Biochemist: What surface does this minibinder cover on its target, the conjugal transfer protein TraW from Candidatus Paracaedibacteraceae?

Target: MLEVIEKKLGHLSELGQLESHQQIVQDQMKHKALNPVAVKGISRATTSTTRFYDPSIKVPYDLKDHEGRIFQQAGTVINPLKTHALTKPLLFINGEDPEQVAWALSQHTRNPRAKLILVQGSPFKLAQENDFAVFFDQGGKLVKKLGITEVPTLVTQNDDKLQIDTLALEQEANHD

Starting binder: GKEEQKKVLKLMFKYAKPLVKVFKKLGSKEELLEAKDFVRNQFDDYGEIMGVIDGDFDPDVFNDMYDKLEDYFDEVN

The two are predicted to dock like this:
């Protein structure tokens, strides 16, 4: 009786260890799949700066409808901010830097509309931990468009332009 | 233009497929749905942000790729 019981407990223990190992492997595979390639050429800011970005374009050639009538002339300047407001501040960070994460979470607490945008780290993990959506700038298309090379960076709208504020978190601490 | 926008959307789709496949194979049904929703949020955010910051953004190209994403999700259960 006792020997049979001991064998059953040992078998159940081995099954539990195998199940735990399978879960660890599955979690590692999910984690690997959830880590986008880090955006190249982005560093942590050492100096706080502010600049403005004009998202306007010049139409490169006449745009015609299906009847050949021009509805937008070449050389016309189109500013997308004239038709769509940036209602959500954009918070560009390195998600593997705890100081930048803490800064972005503090900004999101002040304004829950703010959009967290990673250039490095796991957006899925941060979204789960904080129960809100986190975006990743795949291939650095947003930072390239906006000329962002250092993070953390805040993007907001100022009239008909974007305001781009790069923040040196360590520099602020050194002033005390 | 349209070709540059298609490249970015294809890149986003290229990263979405492995994520969804891993959760289909190794995750629960709930985790697969979370992964699909995460990818949808990535596309939604791209469209919203680029629609504001890029005067060249073509919503028809974006919507076509979004439809392809949803078709893919319907085939993965």

Structural biologist: Binder helix 1 runs past the target's A33, Q138 and K141. Helix 2 crosses a hydrophobic stretch including the target's F124, F135, L90 and L142, bordered by lysines. All structures and binding effects here are computed, not measured.

Biochemist: Taking the starting design as the template, what does the binder mutant L19K with E31L do?

Structural biologist: L19, in helix 1, rests on the target's A33 and L34, while E31, in helix 2, grazes its K30. The pair is predicted to be severely damaging. No reliable binding arrangement emerges, so I can only suspect the cost of burying a lysine.

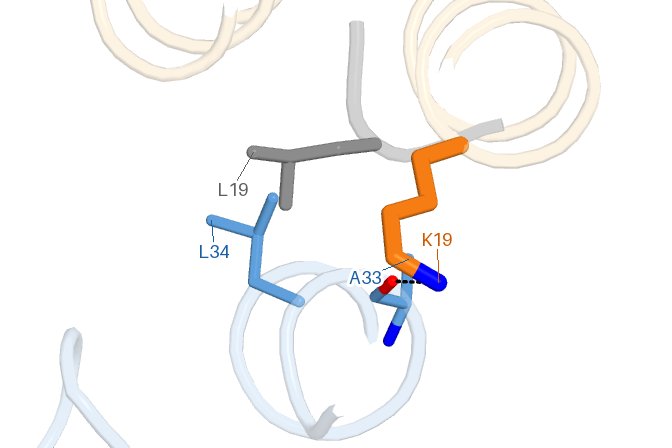
Binder substitution L19K beside target A33 and L34, with the old side chain gray, the new one orange and target residues blue. Here and below, any dashes link polar atoms that lie close in one sampled model; only those that persist from model to model count as bonds in the text.

Biochemist: And E34F?

Structural biologist: E34, in helix 2, lies against the target's F124. The substitution is predicted to be tolerated, with no real gain, so the template stays. The ring meets F124 and Q128, but binder V22 loses target A33, perhaps offsetting any benefit.

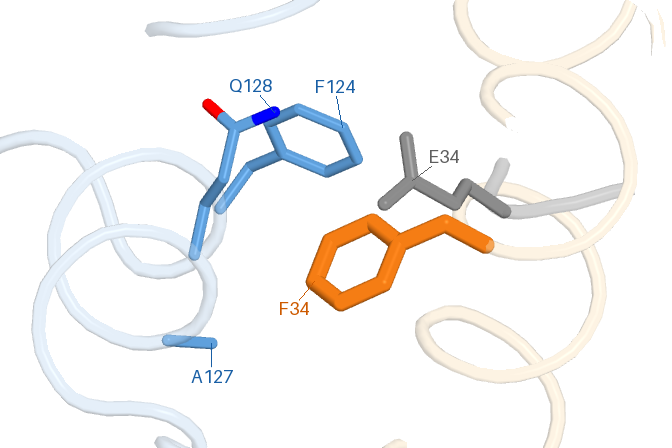
E34F with target F124, A127 and Q128.

Biochemist: What about Q5D with M50T?

Structural biologist: Q5, in helix 1, has no lasting partner, and M50, in helix 2, touches the target's L142. Predicted affinity increases, and this becomes the template. D5 forms a salt bridge to target K141, as does binder D54, while T50 only skims the surface. Charge pairing is a plausible reason, though neither substitution appears alone.

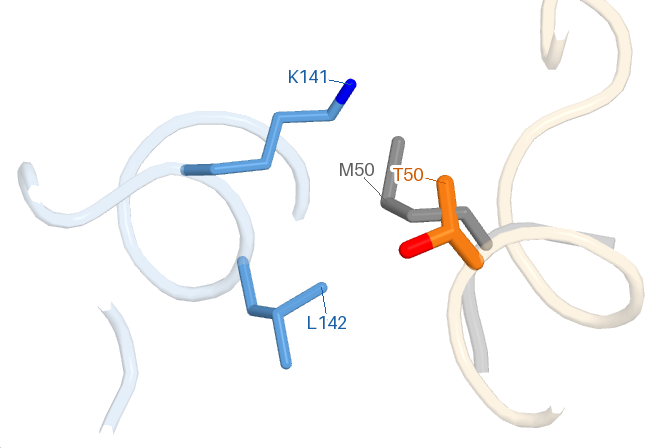
M50T with target K141 and L142.

Biochemist: How does G51E fare?

Structural biologist: G51, in helix 2, is just within reach of the target's P80 and H84. Predicted affinity is essentially unchanged, and the glycine stays. The glutamate hydrogen-bonds to H84, but an exposed bond may do little better than water.

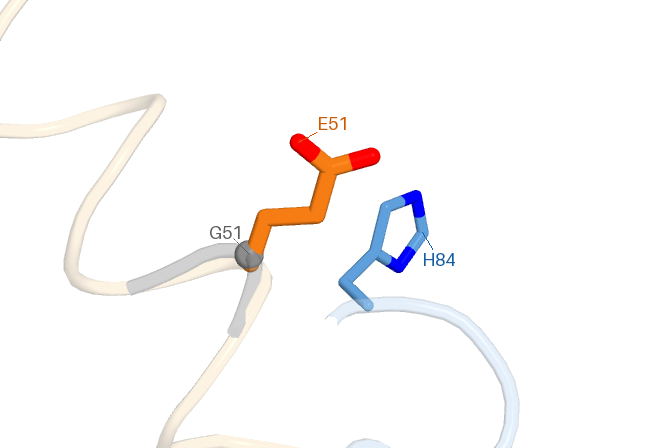
G51E with target H84.

Biochemist: And V52W with I53M, at the end of helix 2?

Structural biologist: V52 contacts the target's H84 and L86, and I53 its L146 and L162. Predicted affinity decreases sharply. The tryptophan adds L81, L162 and a bond to the H84 backbone, but M53 leaves L162 and binder I49 loses target L90. The extra bulk may lever the helix off its seat.

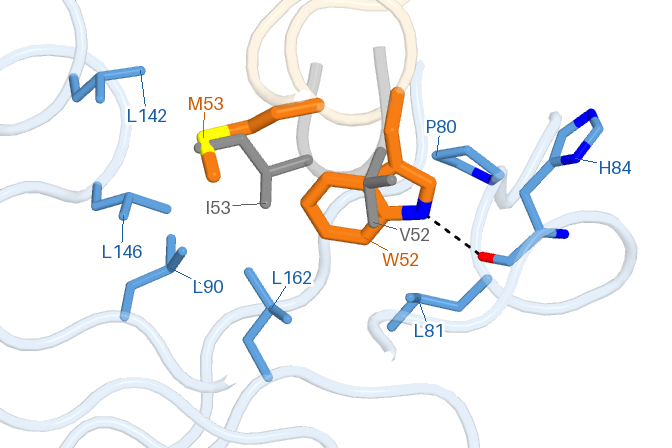
V52W and I53M with target residues including L81, H84, L146 and L162.

Biochemist: What happens with M12S?

Structural biologist: M12, in helix 1, leans on the target's Q138. This one is predicted to be damaging. Serine hardly reaches Q138, so the methionine's length probably provides useful cover.

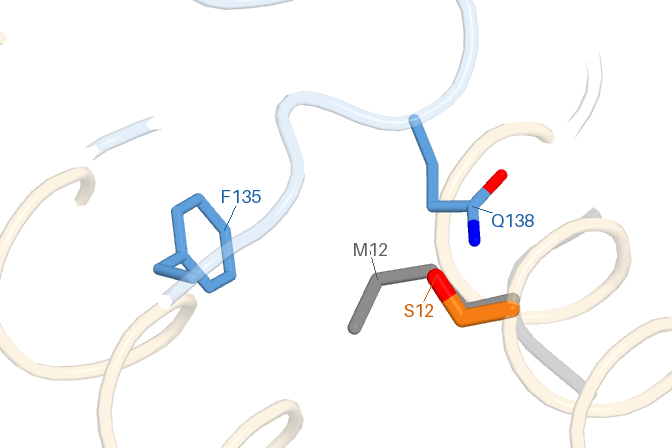
M12S with target F135 and Q138.

Biochemist: And Y15Q, a turn further along?

Structural biologist: In the template, Y15 sits against the target's P36. The substitution is predicted to be advantageous and is carried forward. Glutamine keeps P36, touches Q138 and hydrogen-bonds to the backbone of target K32 and A33. Its amide likely satisfies carbonyls left free where that helix ends.

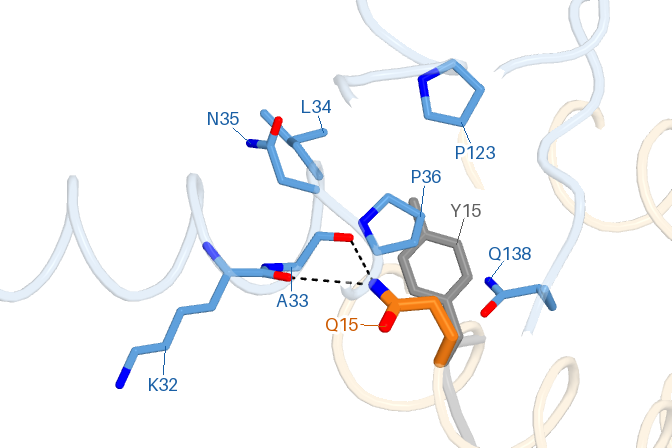
Y15Q with target residues including K32, A33, P36 and Q138.

Biochemist: What about L19E, F23L and D45M together?

Structural biologist: L19 touches the target's A33, F23 its F124, and D45, in helix 2, lies on F135 and pairs with K115. There is a large decrease in predicted affinity. E19 stays by A33, L23 shifts to A33 and L34, and M45 trades the salt bridge for target I117 and L142. Binder D5 and Q15 lose their polar links too. A buried charge or the lost ion pair could be responsible.

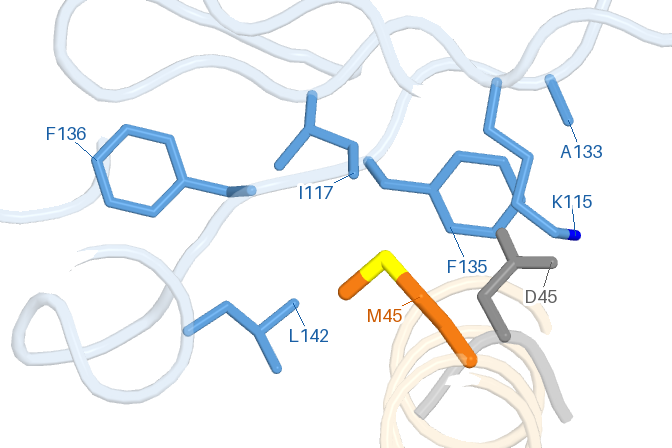
D45M with target residues including K115, I117, F135 and L142.

Biochemist: Do E34F and G51E behave differently when combined on this template?

Structural biologist: Here E34 hydrogen-bonds to the target's Q128, and G51 still skirts P80 and H84. The combination is predicted to be tolerated but no better, and is not kept. F34 meets F124 and Q128, and E51 bonds to H84. Both positions appear permissive.

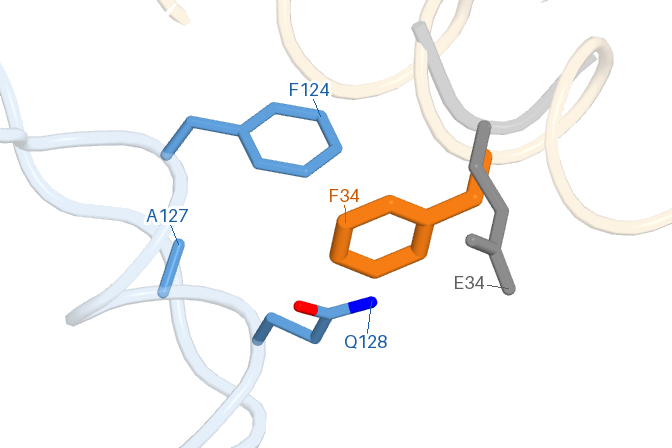
E34F with target F124, A127 and Q128.

Biochemist: And E34L, V52A and D56G?

Structural biologist: E34 has that Q128 bond, V52 touches the target's L86, and D56, in the loop after helix 2, meets its I57. Predicted affinity decreases. L34 makes only glancing contact, A52 keeps L86, and G56 lets go of I57. Lost contact or a floppier loop might explain it.

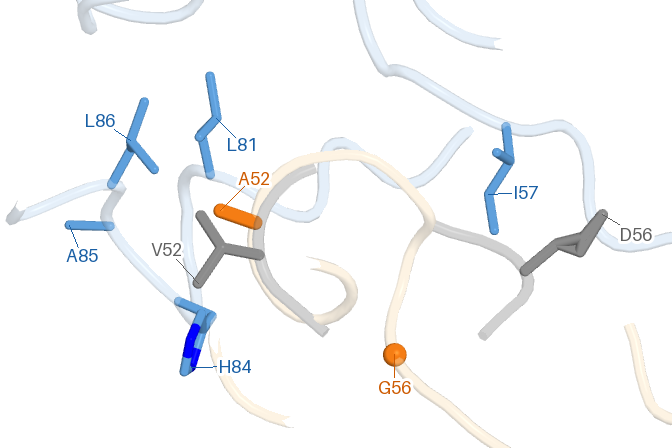
V52A and D56G with target residues including I57, H84 and L86.

Biochemist: What do the conservative substitutions L11V and I49L do?

Structural biologist: L11, in helix 1, contacts the target's Q138, and I49, in helix 2, nestles among its L90, I117 and L142. Together they are predicted to be damaging. L49 keeps those partners and adds F135, but V11 nearly loses Q138, and binder Q15 loses its bond to target K32. I suspect a loosened helix 1, though the leucine may also fit less well.

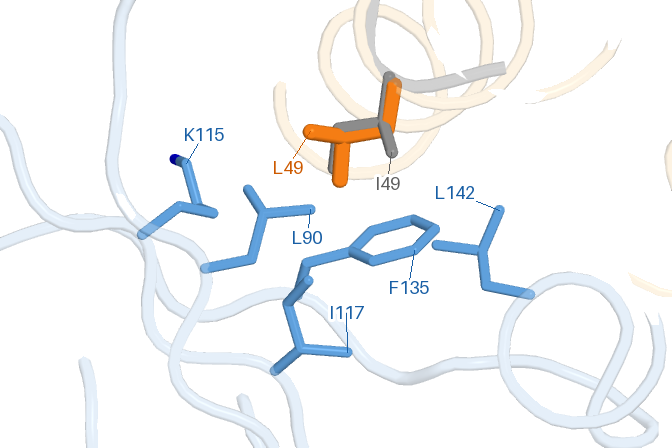
I49L with target L90, K115, I117, F135 and L142.

Biochemist: How about E4H, Q15M and F38Y?

Structural biologist: E4, in helix 1, touches the target's K141, Q15 holds the backbone of K32 and A33, and F38, in helix 2, covers P123 and F124. Predicted affinity decreases steeply. H4 and Y38 retain those partners, but M15 only brushes Q138. Methionine cannot replace the amide's hydrogen bonds, a likely contributor.

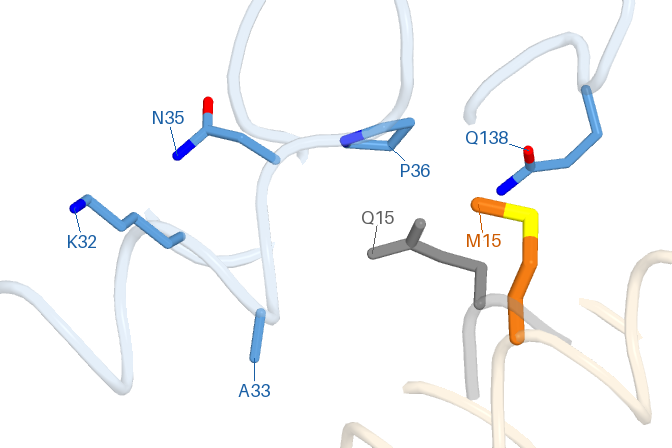
Q15M with target K32, A33, N35, P36 and Q138.

Biochemist: And V8W, D45N and E48N?

Structural biologist: V8, in helix 1, abuts the target's K141, while D45 and E48 pair with its K115 and K88. This mutant is predicted to be strongly damaging. N45 still hydrogen-bonds to K115, but both salt bridges disappear. W8 reaches target G139 as binder E4 loses K141. Lost charge and crowding may both matter.

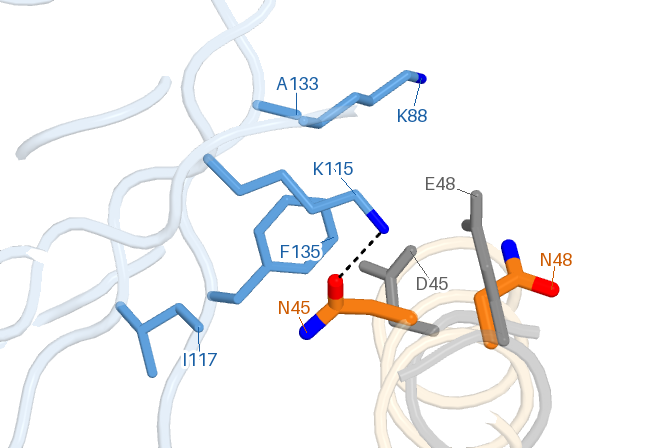
D45N and E48N with target residues including K88, K115 and F135.

Biochemist: What does V8M do alone?

Structural biologist: It replaces that valine against the target's K141, and predicted affinity decreases. Methionine adds Q138, but binder E4 and D5 both lose K141, and Q15 loses its bond to K32. As with tryptophan, a larger side chain seems to disturb its neighbors.

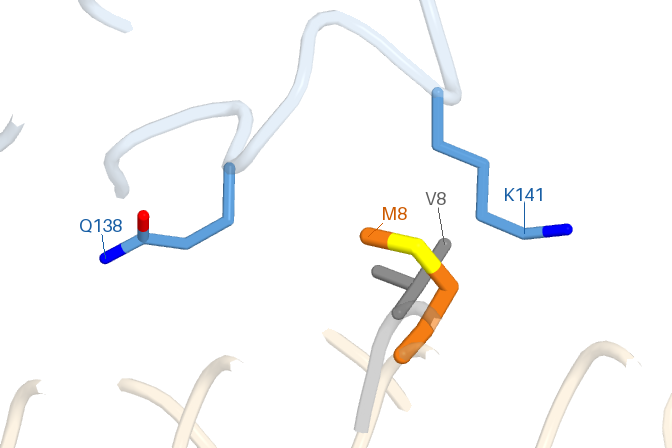
V8M with target Q138 and K141.

Biochemist: What about P18L, F23M and V52S?

Structural biologist: In helix 1, P18 touches the target's A33 and F23 its F124, while V52 rests on its L86. The set is predicted to be advantageous and becomes the template. L18 adds K32, M23 keeps F124, and S52 hydrogen-bonds to the backbone of H84 and A85. Removing proline may steady the helix, and serine offers a hydroxyl that alanine lacks without tryptophan's bulk, but the credit cannot be divided.

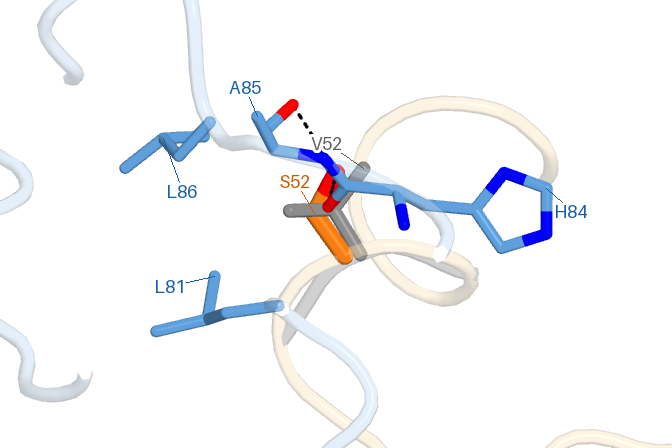
V52S with target L81, H84, A85 and L86.

Biochemist: And E48Q?

Structural biologist: E48 forms the salt bridge with the target's K88. Predicted affinity holds about level, and the template stays. Glutamine hydrogen-bonds to K88 instead, suggesting this charge is dispensable if the contact survives.

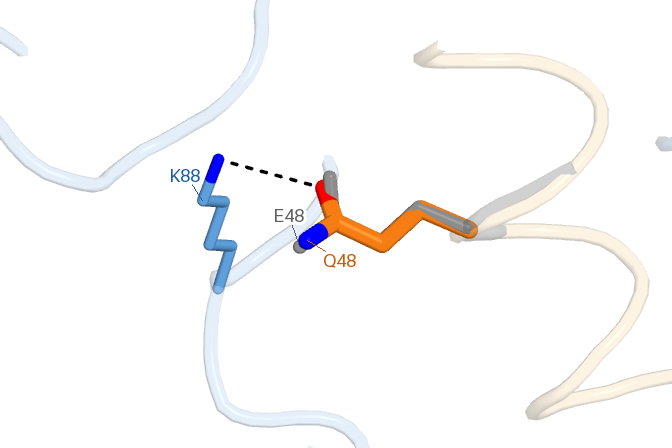
E48Q with target K88.

Biochemist: Which design comes out best overall?

Structural biologist: The one carrying Q5D, Y15Q, P18L, F23M, M50T and V52S. Its predicted affinity is far above the start's, and its interface is modelled with confidence.

Final binder: GKEEDKKVLKLMFKQAKLLVKVMKKLGSKEELLEAKDFVRNQFDDYGEITGSIDGDFDPDVFNDMYDKLEDYFDEVN

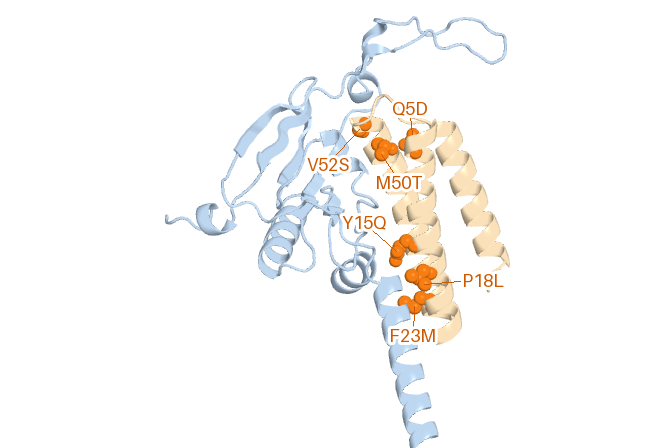
The final complex, target pale blue and binder pale orange, with side chains that differ from the start as orange spheres.

Biochemist: So what does this target want from a binder?

Structural biologist: The predictions favor a hydrophobic center with well-placed polar groups around it. Binder L19, M23 and F38 cover target F124, Y46 meets F135, and I49 and I53 cover its leucines. Binder Q42, never varied, bonds to the backbone of target V134 and F136. Acids at binder 4, 5, 45 and 54 face the target's lysines.

The clearest preferences, from single substitutions, are glutamine at binder 15 for the target's backbone, a long side chain at 12 and a compact one at 8. Positions 34, 48 and 51 have some latitude. Evidence from combined substitutions, which is less certain, favors leucine at 18 and serine at 52, and argues against charge at 19, bulk at 52 and losing the acid at 45. Extra contacts that displace existing ones tend to lower predicted affinity.